Shaping an antibody Fv against a DUF1876 domain protein

The starting design is an antibody Fv that spans a strand and a helix of its target, a DUF1876 domain-containing protein from Pseudonocardiaceae. All structures here are models, and every outcome is computed from them rather than measured.

Target: MRLHIDDTAGTVLATATLTDENDESLSASGQFRPADTTTSGSRYELAAARALQRLSDALIIAADRSA

Starting design: VH: QVQLQQPGAELVKPGASVKLSCKASGYTFTDYHMNWVKQRPGQGLEWIGNINPRNGNTNYNERFKSKATLTVDTSSSTAYMQLSSLTSDDSAVYYCAREARLQGALDYWGQGTLVTVSA VL: EIVMTQAAPSVPVTPGESVSISCRSSKSLGEQPETTLLYWFLQRPGQSPQLLIYRVSSRFSGVPDRFSGSGSGTAFTLRISRVEAEDVGVYYCLQNYEDPFTFGAGTKLELK

Backbone model:
């Protein structure tokens, strides 16, 4: 699994990517915007946490449909 | 490299049945659902149903439930669709398409089999 | 059954222009793209359909970045920037959120 973080003009975008043995990938993203109320030190953590939560939700759907 | 191999054409008579094949290679056949899609000449795409090759479980579009029967032969990595009681409305291209495990998409498609029902 | 509606049966375009193709579902497919089972395909003349976009906005492997998808709920858009001659064909949306899987009727992209 890979996490990529891009910080542009106070908006932090995190992208989490899972790639399987067949080179199939599933990605999810999360962001921090200037309107969020956290300190600058939490910006990357919050964006990453949002990306990981969304990736988890996407994987649950994939697992449910594989039955 | 994922490949789904289908015969190019089948010519059949009204009232007969035909069994279409889709031979998979380049991946673990039993790990991916196989889907079948109909396309009449010059028209759009219709989902017929899918099959889980691991256990043989099928899901059908209700419109095709009395027309199509989906099966697999895991030893030859081949999916089959039998179409029964053929009429001119069944004249179409029929595609097999693999269902991706993570993305859920129909990610790889066969080249399609043209079924022509002619008296 | 979820009805997928592509209101435009064809869209004329000049090479180099950008275009948008719309798809609407009769039922919400959800608000988060990562869990929204909405896909886009291109069928070039004489060819099988090929996957372009999965889960609303993610490009399939090998698809150029001039293809992008967006939307949520019941309204979805495929955008093609700087259209090339090889982009000619019919574009279909698909949902597999619930059975039966359903396609839109297609939107034909034609060169002017």

H: and L: mark the heavy and light chains, each numbered sequentially, and unprefixed residues belong to the target. CDR-H3 runs along the strand around E24 to L26, while the light chain covers the helix from R54 to R65.

The first design combines H:H33->L in CDR-H1 with H:Q103->R in CDR-H3. The histidine grazes R65, S66 and A67, and the glutamine rests on E24 and hydrogen-bonds with E24 and S25. The calculation disfavors the pair. Arginine adds a bond to S25, but leucine only brushes R65, and L:R55 loses its bond to the A58 backbone, which may outweigh the gain. The starting design remains the current lead.

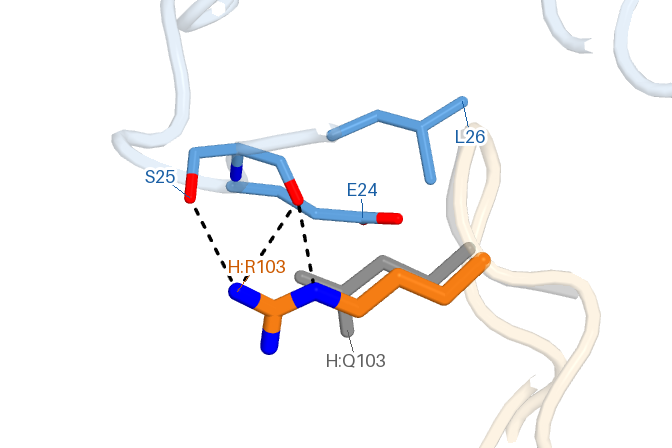
H:Q103->R beside E24, S25 and L26, with the old side chain gray, the new one orange and target residues blue. Here and below, any dashes link polar atoms that lie close in one sampled model; the text follows the consensus of the predictions, so the two can differ.

Next come H:L102->P and, in CDR-L1, L:T35->S. The leucine lies against D20, E24 and L26 and makes a backbone bond to E24, while the threonine sits on D57 and I61. Binding is predicted to weaken sharply, and the model cannot place the Fv reliably. Proline has no backbone NH and serine lacks threonine's methyl, so both strand and helix contacts could suffer.

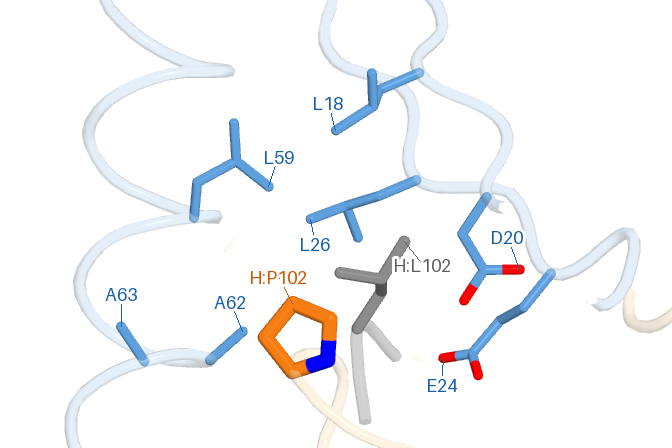
H:L102->P overlaid on the earlier pose, near D20, E24 and L26.

Another design makes H:G104->N, L:T35->M and, in CDR-L3, L:D99->N. Of the old residues, only the threonine touches the target consistently. Predicted binding is essentially unchanged, so the lead stays. H:N104 reaches R65, L:N99 finds no partner, and methionine keeps the D57 and I61 contacts, suggesting room for a longer neutral side chain.

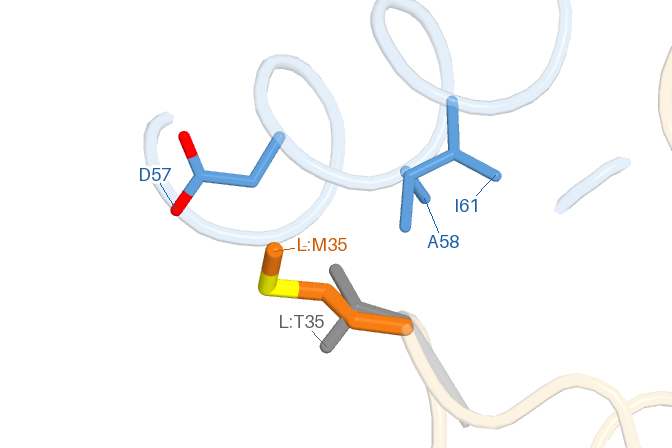
L:T35->M beside D57, A58 and I61.

L:L37->F and L:R55->N follow. The CDR-L1 leucine covers I61 and R65, and the CDR-L2 arginine links L26 to the A58 backbone. This design is disfavored, and its placement is uncertain. A rigid ring may crowd the helix, or asparagine may be too short to span strand and helix.

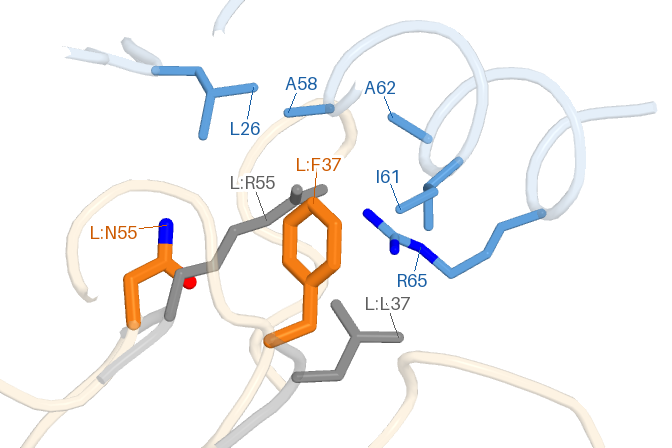
L:L37->F and L:R55->N near L26, A58, I61 and R65.

H:A100->F replaces an alanine that just skims E24, while L:T35->D replaces the threonine on D57 and I61. The calculation strongly disfavors them and settles on no dependable pose. Bulk in CDR-H3 and repulsion from D57 are both plausible causes.

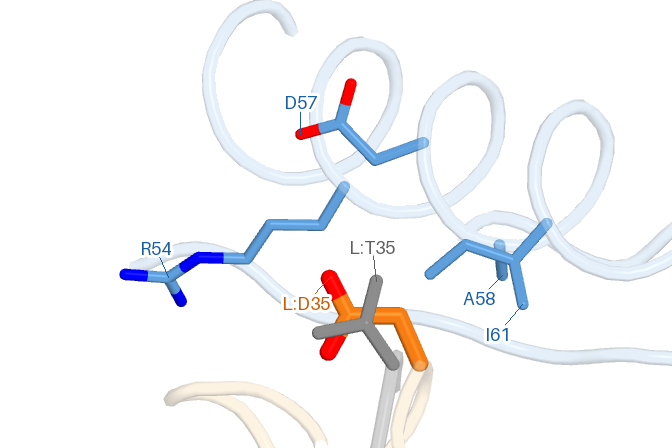
L:T35->D near D57, A58 and I61.

In CDR-L1, L:Q32->S and L:E34->M change a glutamine hydrogen-bonded to R54 and a glutamate lying against A28 and R54. The predicted weakening is large, with no trustworthy geometry. Disturbing both partners of R54 at once may be too costly.

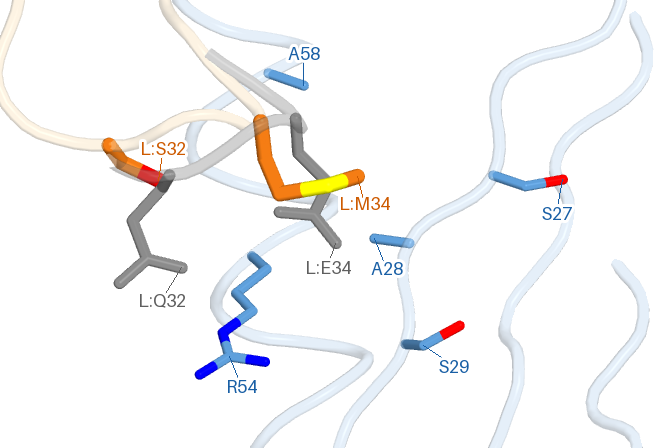
L:Q32->S and L:E34->M near A28 and R54.

L:T35->E alters the contact with D57 and I61, and L:F101->L shrinks a ring that grazes R65. These substitutions are predicted to weaken binding. Glutamate keeps only I61 and leucine loses touch with the target, although L:N96 adds a bond to R65. The lost D57 contact fits two acids avoiding each other.

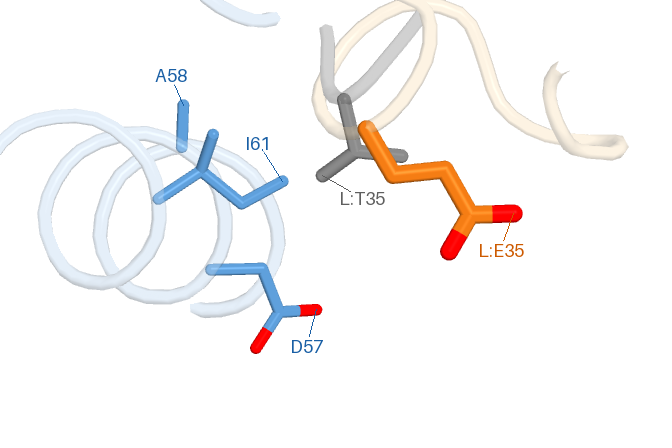
L:T35->E beside D57, A58 and I61.

L:T35->D is then paired with L:L37->M, changing two residues that together cover D57, I61 and R65. The design is heavily disfavored and cannot be positioned with confidence. Every design with an acid at L:35 has fared poorly, which points toward D57 repulsion, though none isolates it.

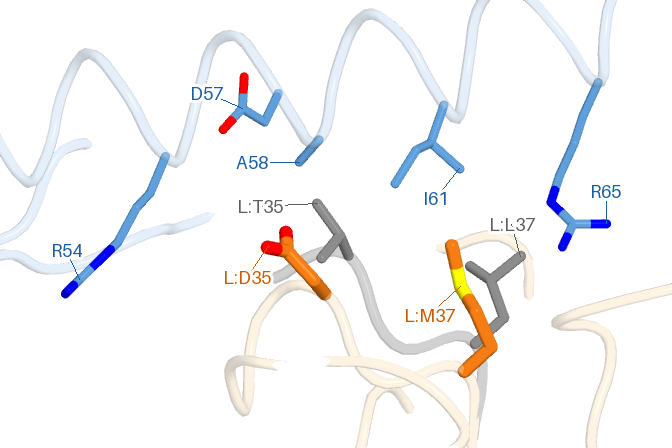
L:T35->D and L:L37->M near D57, I61 and R65.

The next design combines H:E99->L, H:Q103->R and L:D99->N. The glutamate forms a salt bridge with R65, the glutamine holds E24 and S25, and the aspartate has no regular partner. The calculation favors this set, which becomes the current lead. Leucine merely brushes R65, but L:N99 now hydrogen-bonds to it. H:R103 adds its S25 bond and H:L102 also settles against S25. Dropping two acids and adding a base may suit this acidic strand, and R65 seems able to accept a neutral partner.

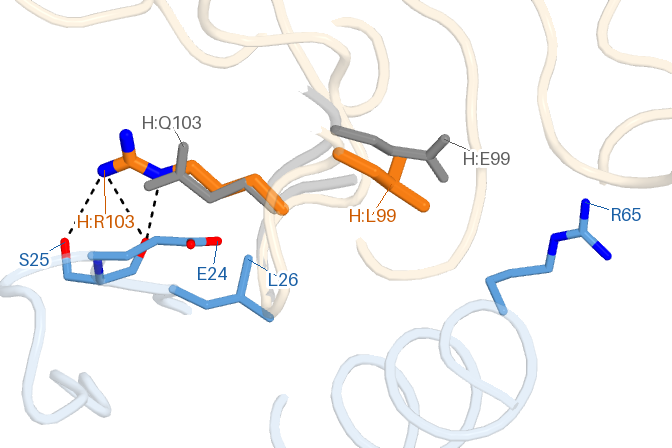
H:E99->L and H:Q103->R with E24, S25, L26 and R65.

On that lead come H:H33->Y, L:E34->M and L:R55->D. The old residues touch S66, R54, and L26 plus A58, respectively. Binding is predicted to weaken greatly, and no reliable pose emerges. The charge reversal at L:55 is one suspect, but the three effects cannot be separated.

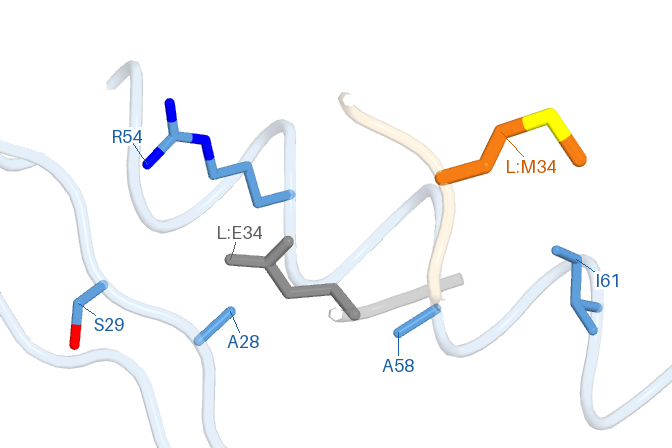
L:E34->M overlaid on the earlier pose, near A28 and R54.

H:A100->S and H:G104->N change the alanine skimming E24 and a glycine with no lasting contact. They are predicted to strengthen binding, and both carry forward in a new lead. Serine hydrogen-bonds to E24, while asparagine nestles against A62 and R65 and bonds to S66 and the A62 backbone. H:H33 gains a bond to the A67 backbone, though H:Y32 loses some packing with N22. These small polar groups probably help CDR-H3 grip strand and helix together. H:N104 reached only R65 in its earlier design, so its surroundings appear to matter.

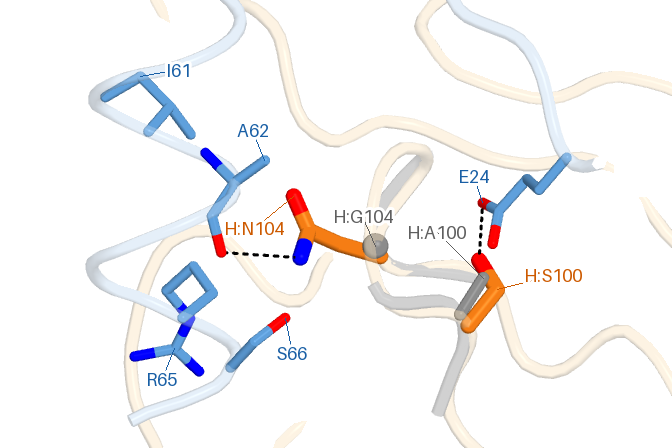
H:A100->S and H:G104->N with E24, A62, R65 and S66.

L:R55->I and L:N99->R replace the link between L26 and A58 and a hydrogen bond to R65. The calculation disfavors the result. Isoleucine hardly reaches L26, and the new arginine has no stable partner, perhaps repelled by R65. L:T35 picks up A58, but other contacts with A62, R65 and A67 disappear.

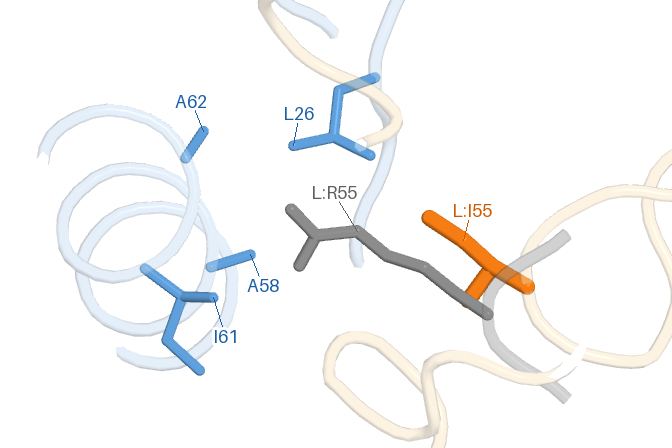
L:R55->I near L26, A58, I61 and A62.

H:H33->L now comes with L:E34->A. The histidine touches S66 and bonds to the A67 backbone, and the glutamate lies against A28 and R54. This pair is favored and takes over as the current lead. Leucine packs against S66 and A67, which it missed in the first design. Alanine keeps A28, while L:Q32 gains packing with R54 and L:T35 with A58. The smaller side chain may let CDR-L1 seat more snugly, though neither substitution is tested alone.

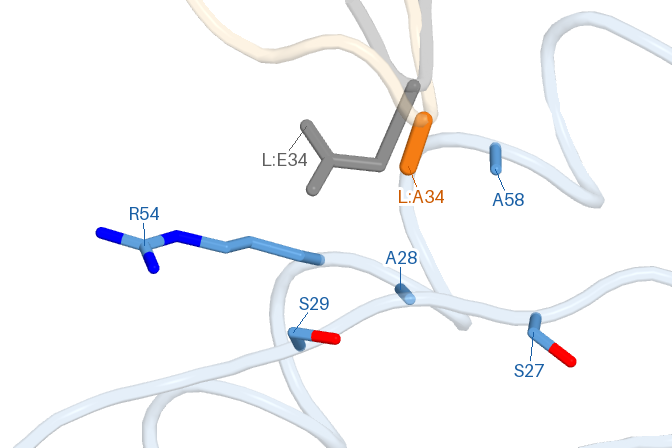
L:E34->A near A28, R54 and A58.

L:A34->E restores the glutamate where alanine touches A28, and L:N99->R replaces the asparagine bonded to R65. Predicted binding weakens. Glutamate regains R54 and bonds to the S29 backbone, and L:Y97 adds a backbone bond to R65, but arginine again finds no partner. Losing the L:N99 bond may cost more than these additions return.

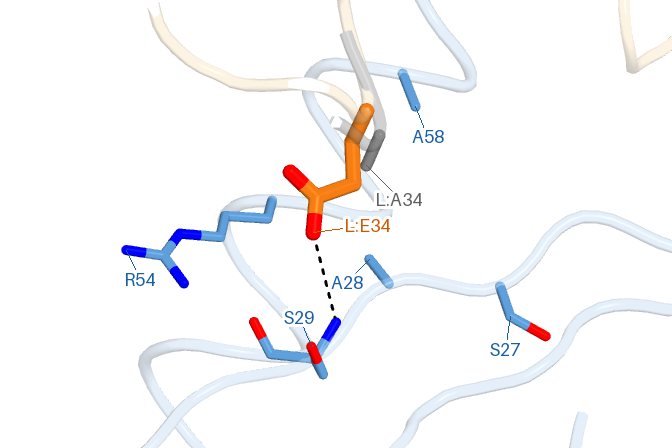
L:A34->E near A28, S29 and R54.

H:S100->R, L:R55->I and L:N96->D change a serine bonded to E24, an arginine resting on L26 and an asparagine whose backbone bonds to R65. The calculation disfavors them by a wide margin and leaves the pose unresolved. Charges complementary to E24 and R65 do not rescue the design, possibly because H:100 has little room or L:55 loses its reach.

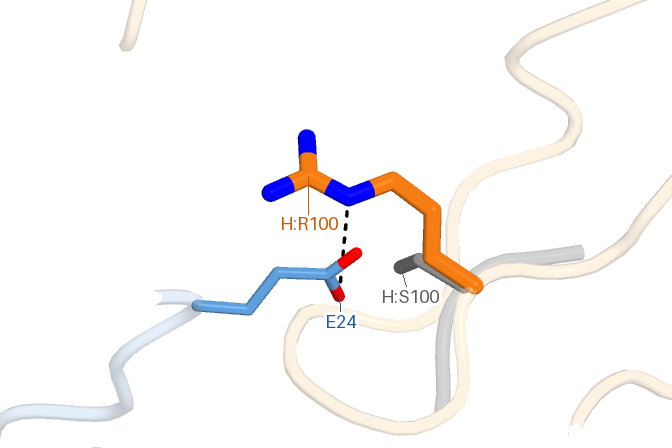
H:S100->R near E24.

The best design overall carries H:H33->L, H:E99->L, H:A100->S, H:Q103->R, H:G104->N, L:E34->A and L:D99->N. It is predicted to bind far more strongly than the start, with a confidently modelled interface.

Best design: VH: QVQLQQPGAELVKPGASVKLSCKASGYTFTDYLMNWVKQRPGQGLEWIGNINPRNGNTNYNERFKSKATLTVDTSSSTAYMQLSSLTSDDSAVYYCARLSRLRNALDYWGQGTLVTVSA VL: EIVMTQAAPSVPVTPGESVSISCRSSKSLGEQPATTLLYWFLQRPGQSPQLLIYRVSSRFSGVPDRFSGSGSGTAFTLRISRVEAEDVGVYYCLQNYENPFTFGAGTKLELK

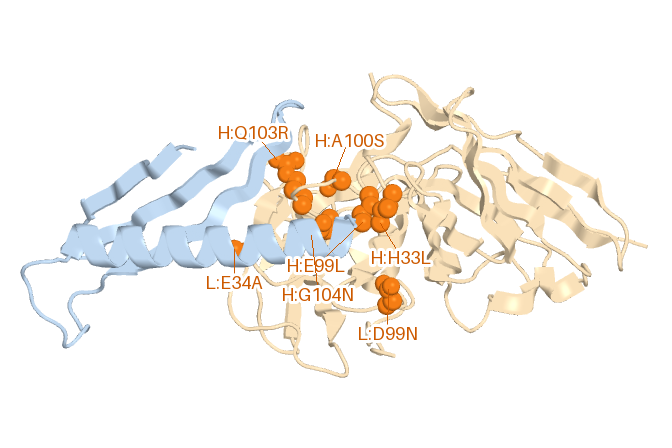
The final complex, with the target pale blue, the binder pale orange and side chains that differ from the start as orange spheres.

For this target, the predictions favor a CDR-H3 that hydrogen-bonds along E24 and S25, with a small hydroxyl at H:100, leucine at H:102 against L26, and arginine at H:103. At the helix end they favor asparagines at H:104 and L:99 for A62, R65 and S66, with leucine at H:33 over S66 and A67. The starting salt bridge to R65 appears dispensable. Along the helix, the favored design keeps L:Q32 on R54, a small residue at L:34, neutral L:T35 and L:L37 over I61, and the long L:R55 reaching L26.

The predictions argue against acids at L:35 facing D57, arginine at L:99, bulk at H:100, proline at H:102 and shorter replacements for L:R55. Since every design changes several residues, these preferences are inferred from combinations.